The starting design is an antibody Fv directed at an excinuclease ABC-like protein.

Target sequence: MYFTYIIRCKDDSLYTGYTSNIVRRMNEHKLGINSKYTRAKGFEKLEVYFVTNTKSNAMKLEYYIKKLTRNKKLSIIKNPSILINLIDNKEDYIIGKEIEQLT

Starting design: VH: QVQLVQSGAEVKKPGASVKVSCKASGYTFTQGTMNWVRQATGQGLEWMGWMALGSNVKGYAQKFQGRVTMTRNTSISTAYMELSSLRSEDTAVYYCARGESSDEYYVGGGLEVWGQGTTVTVSS VL: QSVLTQPPSVSAAPGQKVTISCSGSSSDFAWLRMYWYQQLPGTAPKLLIYSSNKRPSGIPDRFSGSKSGTSATLGITGLQTGDEADYYCGTRDLSINYAVVFGGGTKLTVL

Binder residues carry H: (heavy) or L: (light), target residues have no prefix, and numbering is sequential along each chain. All structures and binding outcomes here are predicted, not measured.

CDR-H3 pairs backbone to backbone with Ile95 and Lys97, and CDR-H2 lies along Glu91 to Ile94. The light chain surrounds Glu98 and rests against the helix bearing Val23. Each mutant is made from the incumbent, the best design so far, and its edits are kept only if predicted binding improves.

## Mutant 1

L:Ala30Leu + L:Leu94Lys replaces an alanine grazing Leu102 and a leucine against Ile22, Glu98 and Ile99. Predicted affinity falls. L:Leu30 grazes Gln101, and L:Lys94 retains only Ile99, suggesting that charge suits this partly nonpolar patch poorly.

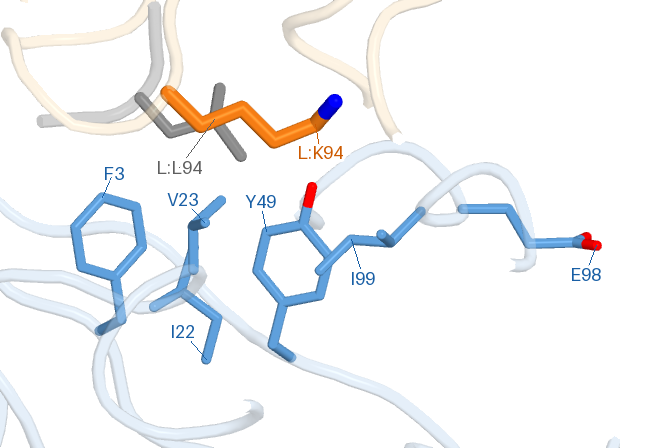
L:Leu94Lys, with the old side chain gray, the new one orange and target residues, including Ile22, Glu98 and Ile99, blue. The close-ups each come from a single predicted structure, whose polar contacts are dashed; the text counts only contacts that most of the models share.

## Mutant 2

H:Tyr105Pro + H:Tyr106Gly + H:Val107Asp + L:Tyr98Phe alters the stretch along Ile94 to Lys97 and a light-chain tyrosine hydrogen-bonded to Tyr49 and Lys97. The mutant is predicted to be a far poorer binder. No reliable pose emerges; disrupted backbone pairing is one possible cause.

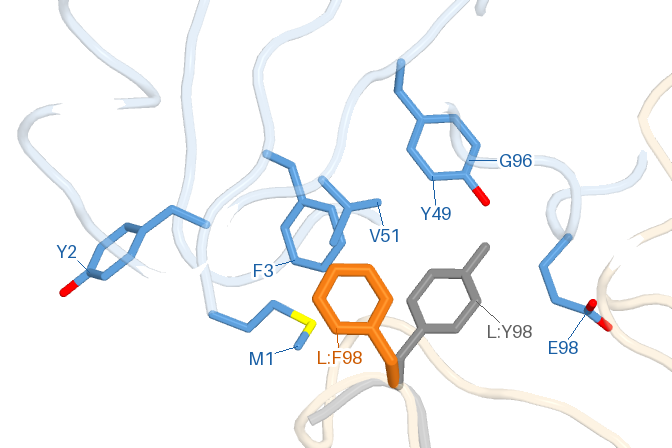
L:Tyr98Phe, overlaid on the incumbent's pose, near Phe3, Tyr49 and Val51.

## Mutant 3

L:Arg33Gly + L:Tyr98Phe removes that tyrosine's hydroxyl and an arginine contacting Lys97, Glu98 and Glu100. Modelled binding suffers greatly. The binder cannot be placed with confidence, and lost hydrogen bonds at either position could be responsible.

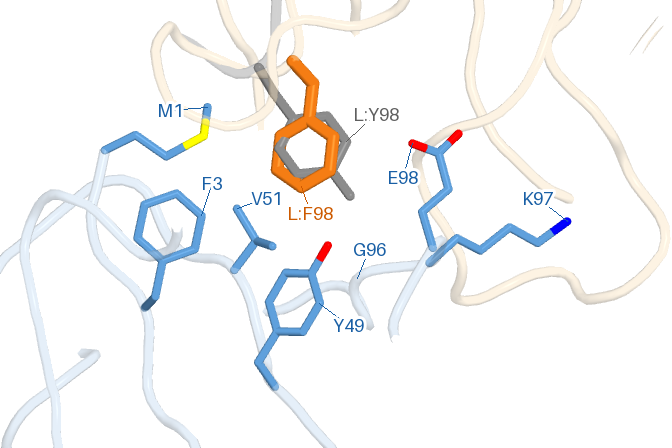
L:Tyr98Phe near Tyr49, Lys97 and Glu98.

## Mutant 4

H:Asn56Arg changes a residue whose backbone bonds to that of Glu91. In a word, the prediction is better, and this mutant becomes the incumbent. Arginine keeps the bond, lies against Glu91 and forms a salt bridge with Asp92. Complementing this acidic patch probably outweighs a lost hydrogen bond between H:Tyr105 and Asn85.

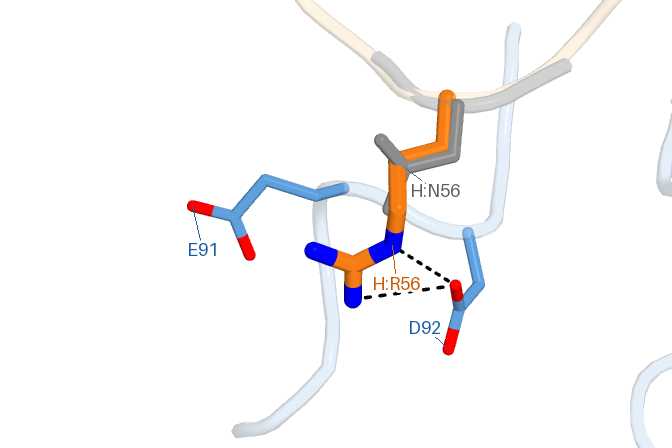
H:Asn56Arg beside Glu91 and Asp92.

## Mutant 5

H:Gly32Ser + H:Arg56Asn + H:Val57Leu + H:Ser101Thr reverts the arginine and changes a glycine grazing Ile94, a valine against Thr52 and Asp92 to Ile94, and a noncontacting serine. The computed interface is worse than the incumbent's. H:Leu57 adds Val51, but the Asp92 salt bridge gives way to a hydrogen bond, a plausible cost.

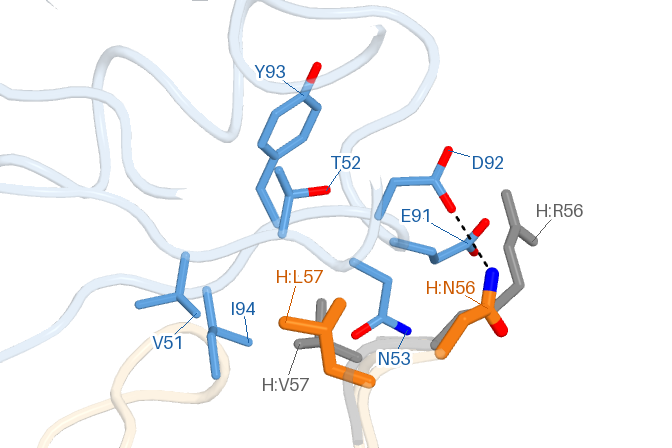
H:Val57Leu + H:Arg56Asn near Val51, Glu91 and Asp92.

## Mutant 6

H:Ser55Asn + L:Arg33Ser changes a serine contacting Glu91 and Tyr93 and the arginine bonded to the Lys97 and Glu98 backbone. Calculations indicate that the pair disfavors complex formation. H:Asn55 preserves its contacts, whereas L:Ser33 only brushes Glu98 and Glu100, making the shortened side chain the likelier cause.

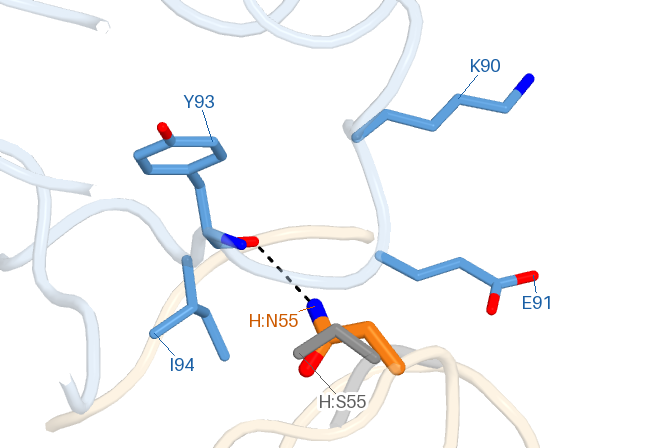
H:Ser55Asn beside Glu91 and Tyr93.

## Mutant 7

H:Val107Pro replaces a valine that touches Val51 and Ile94 and pairs with the backbone of Ile95 and Lys97. Predicted affinity falls sharply, and no dependable pose remains. Proline lacks an amide hydrogen and restricts the backbone, so it probably breaks the pairing.

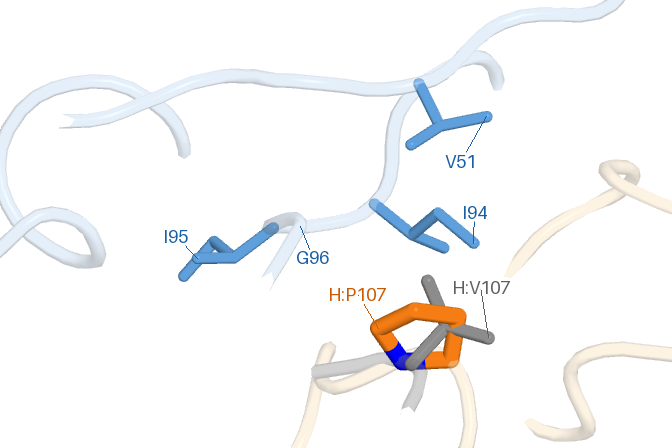
H:Val107Pro near Val51, Ile94 and Ile95.

## Mutant 8

L:Tyr98Thr removes a ring seated among Met1, Phe3, Tyr49, Val51 and Glu98. This is expected to leave a poorer binder. Threonine only skims Met1 and Phe3, apparently too short to fill the site or hydrogen-bond to Tyr49 and Lys97.

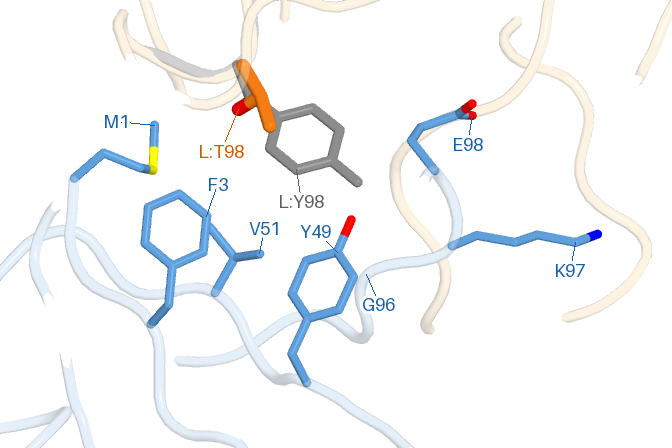
L:Tyr98Thr among Met1, Phe3, Tyr49 and Val51.

## Mutant 9

L:Ser95Gly + L:Tyr98Phe changes a serine grazing Asn21 and the same tyrosine. Predicted binding suffers heavily. L:Phe98 still meets Phe3, Tyr49 and Val51 but makes no hydrogen bonds, and other binder bonds to Lys97 and Glu98 disappear. The hydroxyl may organize this network, although glycine's flexibility could also contribute.

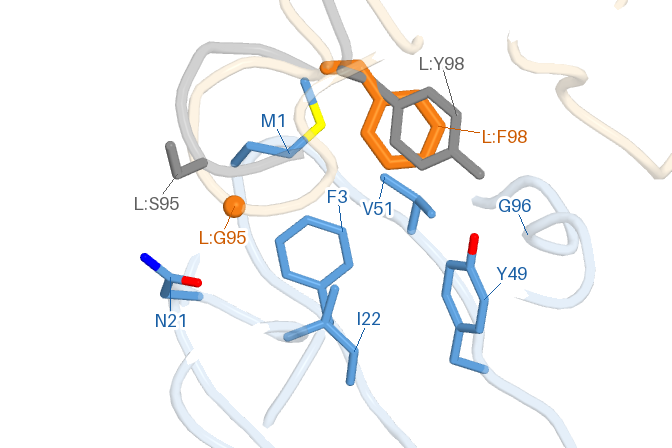
L:Ser95Gly + L:Tyr98Phe near Phe3, Asn21 and Tyr49.

## Mutant 10

L:Asp28Ile replaces an aspartate resting on Val23. The computed verdict is worse. Isoleucine also rests on Val23, while L:Arg92 loses its salt bridge to Glu98. The local contacts do not explain the result.

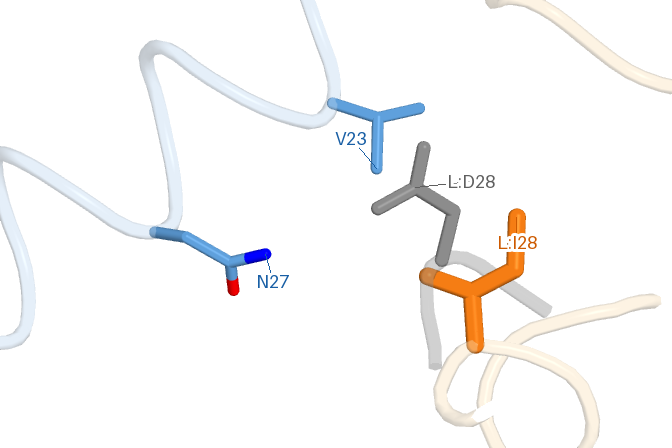
L:Asp28Ile beside Val23 and Asn27.

## Mutant 11

H:Ser101Glu adds charge at a position without stable target contact. The modelled interface ranks below the incumbent's. Glutamate scarcely reaches Lys97, so it seems to offer little in return for the L:Arg92 salt bridge, which is again lost.

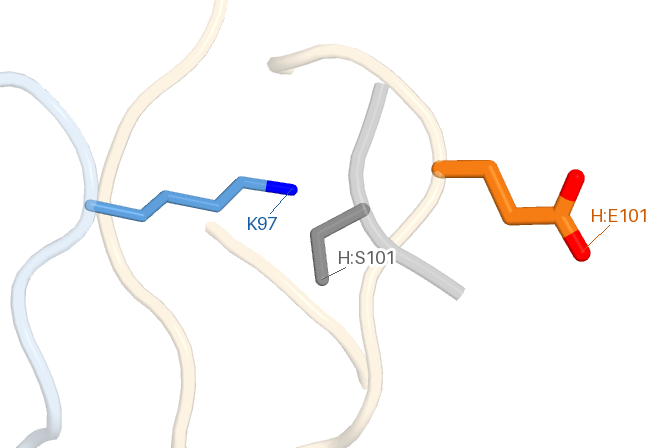
H:Ser101Glu near Lys97.

## Mutant 12

H:Tyr106Asp replaces a ring lying on Ile95 and Lys97. Calculations indicate that it disfavors binding. Aspartate forms a salt bridge with Lys97 but gives up Ile95, and H:Val107 loses its Lys97 bond. Packing appears more valuable here than charge pairing.

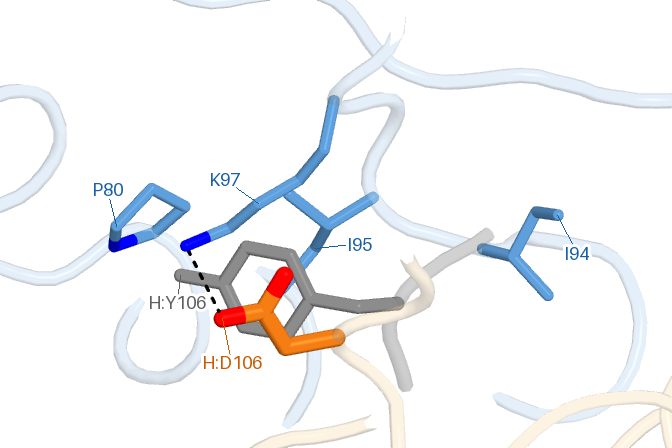
H:Tyr106Asp beside Ile95 and Lys97.

## Mutant 13

H:Leu53Val + H:Arg56Asn + H:Lys58Thr + L:Ile96Glu changes the arginine paired with Asp92, a lysine whose backbone bonds to Asn53, and two noncontacting residues. Expected affinity falls. H:Thr58 keeps the backbone bond, but the Asp92 salt bridge disappears, probably contributing to the decline.

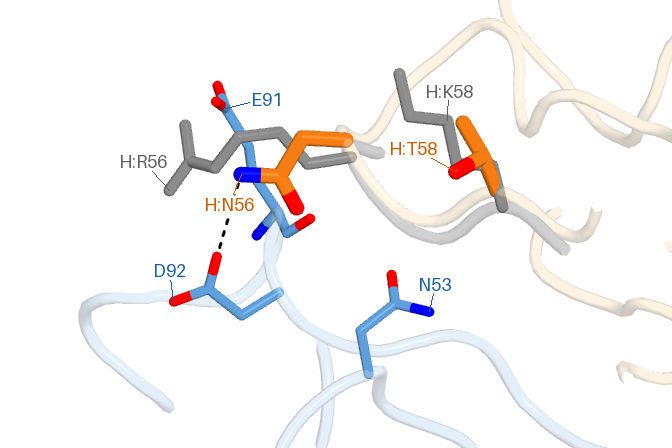
H:Arg56Asn + H:Lys58Thr near Asn53, Glu91 and Asp92.

## Mutant 14

H:Ser55Pro + H:Tyr106Arg + L:Trp31Leu + L:Tyr35Phe alters, respectively, contacts with Glu91 and Tyr93, with Ile95 and Lys97, with a broad surface including Val23, Met26 and Phe43, and with Glu98. A much poorer binder is predicted. L:Leu31 merely brushes Asn27 and Gln101, L:Phe35 releases Glu98, and the heavy-chain pair loses Tyr93 and Lys97. Lost tryptophan packing plausibly matters, but no edit is isolated.

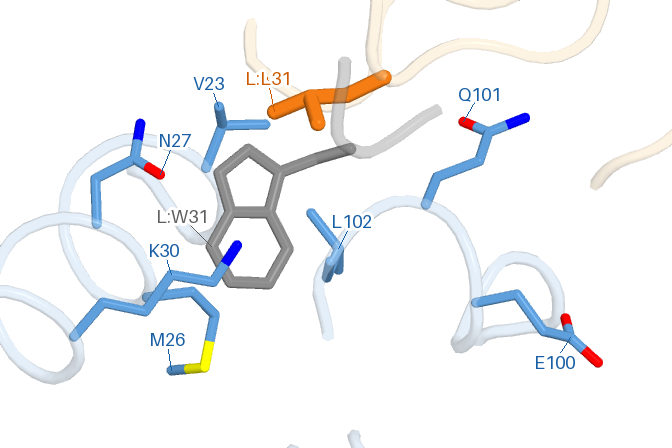
L:Trp31Leu near Val23, Met26 and Asn27.

## Mutant 15

H:Met34Val + L:Met34Phe replaces two methionines, neither in steady contact with the target. Modelled binding improves, and both edits enter the incumbent. The new residues also stay off the target, although H:Tyr105 gains packing against Ser81. Direct contacts offer little explanation; altered support for the loops is possible.

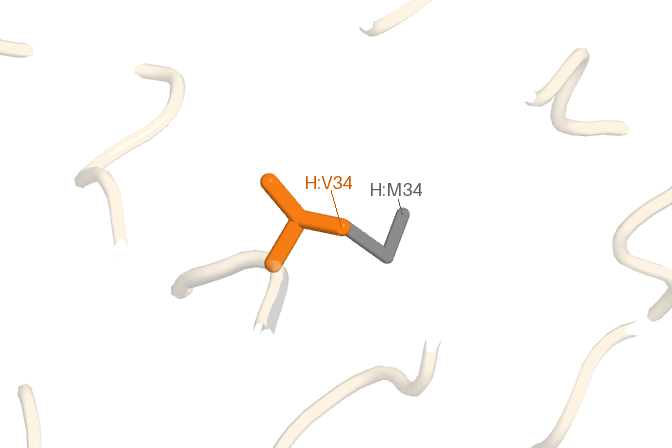
H:Met34Val, with no target residue close enough to show.

## Mutant 16

H:Arg56Gly + H:Tyr106Thr + H:Gly109Lys + L:Arg33Gly changes residues engaging, respectively, Glu91 and Asp92, Ile95 and Lys97, Glu98, and Glu100. In short, the prediction is far worse. No trustworthy pose results, perhaps because several anchors are disturbed at once.

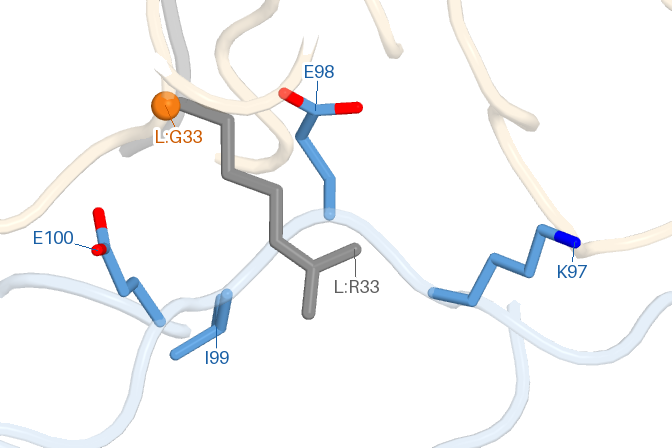
L:Arg33Gly, overlaid on the incumbent's pose, near Glu98 and Glu100.

## Mutant 17

H:Gly54Asn + H:Ser101Thr + H:Glu104Gly + H:Tyr105Trp changes three noncontacting residues and a tyrosine touching Ser81, Ile84, Asn85 and Ile95. The computed interface is better than the incumbent's, and all four edits are kept. H:Trp105 retains Ile84 and Ile95 and reaches Lys90, H:Asn54 grazes Glu91, and H:Glu100 gains a salt bridge to Lys97. The larger ring may help, but credit cannot be assigned to one edit.

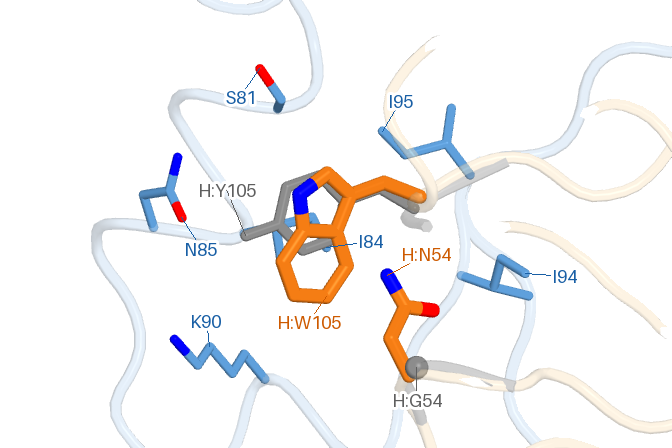
H:Tyr105Trp + H:Gly54Asn with Ile84, Lys90 and Ile95.

## Mutant 18

L:Ile96Glu, now alone, changes a residue without persistent target contact. Calculations indicate that it disfavors complex formation. Glutamate likewise makes no steady contact, and L:Leu94 gains Val23, so the contacts leave the decline unexplained.

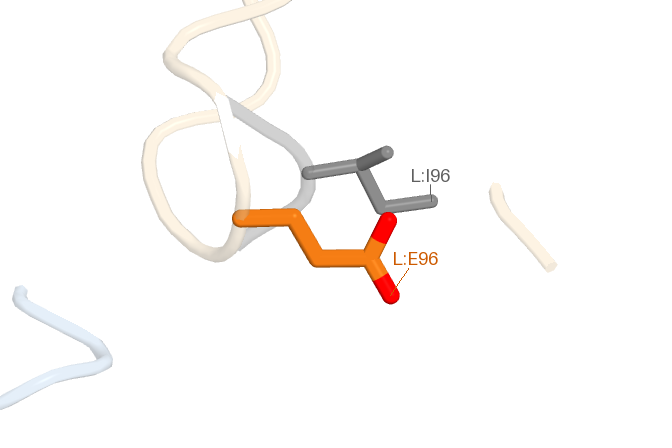
L:Ile96Glu, with no target residue near enough to draw.

## Final design and target preferences

Mutant 17 is the best design, with predicted binding far better than at the start. It carries H:Met34Val + H:Gly54Asn + H:Asn56Arg + H:Ser101Thr + H:Glu104Gly + H:Tyr105Trp + L:Met34Phe.

Final design: VH: QVQLVQSGAEVKKPGASVKVSCKASGYTFTQGTVNWVRQATGQGLEWMGWMALNSRVKGYAQKFQGRVTMTRNTSISTAYMELSSLRSEDTAVYYCARGETSDGWYVGGGLEVWGQGTTVTVSS VL: QSVLTQPPSVSAAPGQKVTISCSGSSSDFAWLRFYWYQQLPGTAPKLLIYSSNKRPSGIPDRFSGSKSGTSATLGITGLQTGDEADYYCGTRDLSINYAVVFGGGTKLTVL

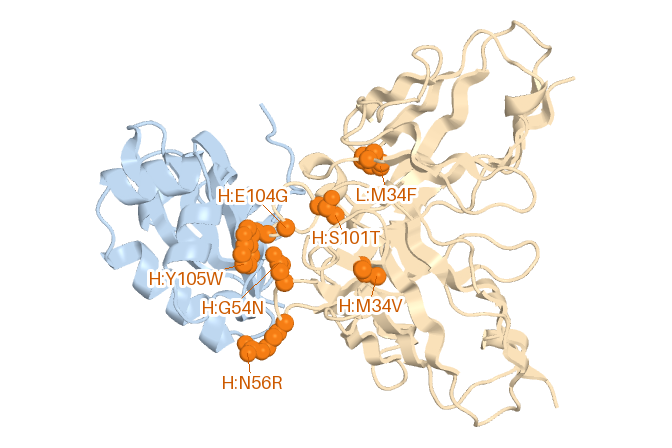
The final complex, with the target pale blue, the binder pale orange and side chains changed from the start as orange spheres.

The predictions favor a CDR-H3 that pairs with the backbone of Ile95 and Lys97, with valine at H:107 and aromatic rings at H:105 and H:106. Arginine at H:56, facing Glu91 and Asp92, is the only gain traced to a single edit. In the light chain, they favor tyrosine at L:98 for both packing and hydrogen bonding. Combined edits also suggest keeping bulky L:Trp31 against the helix, nonpolar L:Leu94 by Ile22, and L:Arg33 and L:Tyr35 as hydrogen-bond donors around Lys97 and Glu98.

The predictions disfavor proline in the paired stretch, smaller replacements for the aromatic and arginine anchors, and acidic side chains at H:101, H:106 or L:96.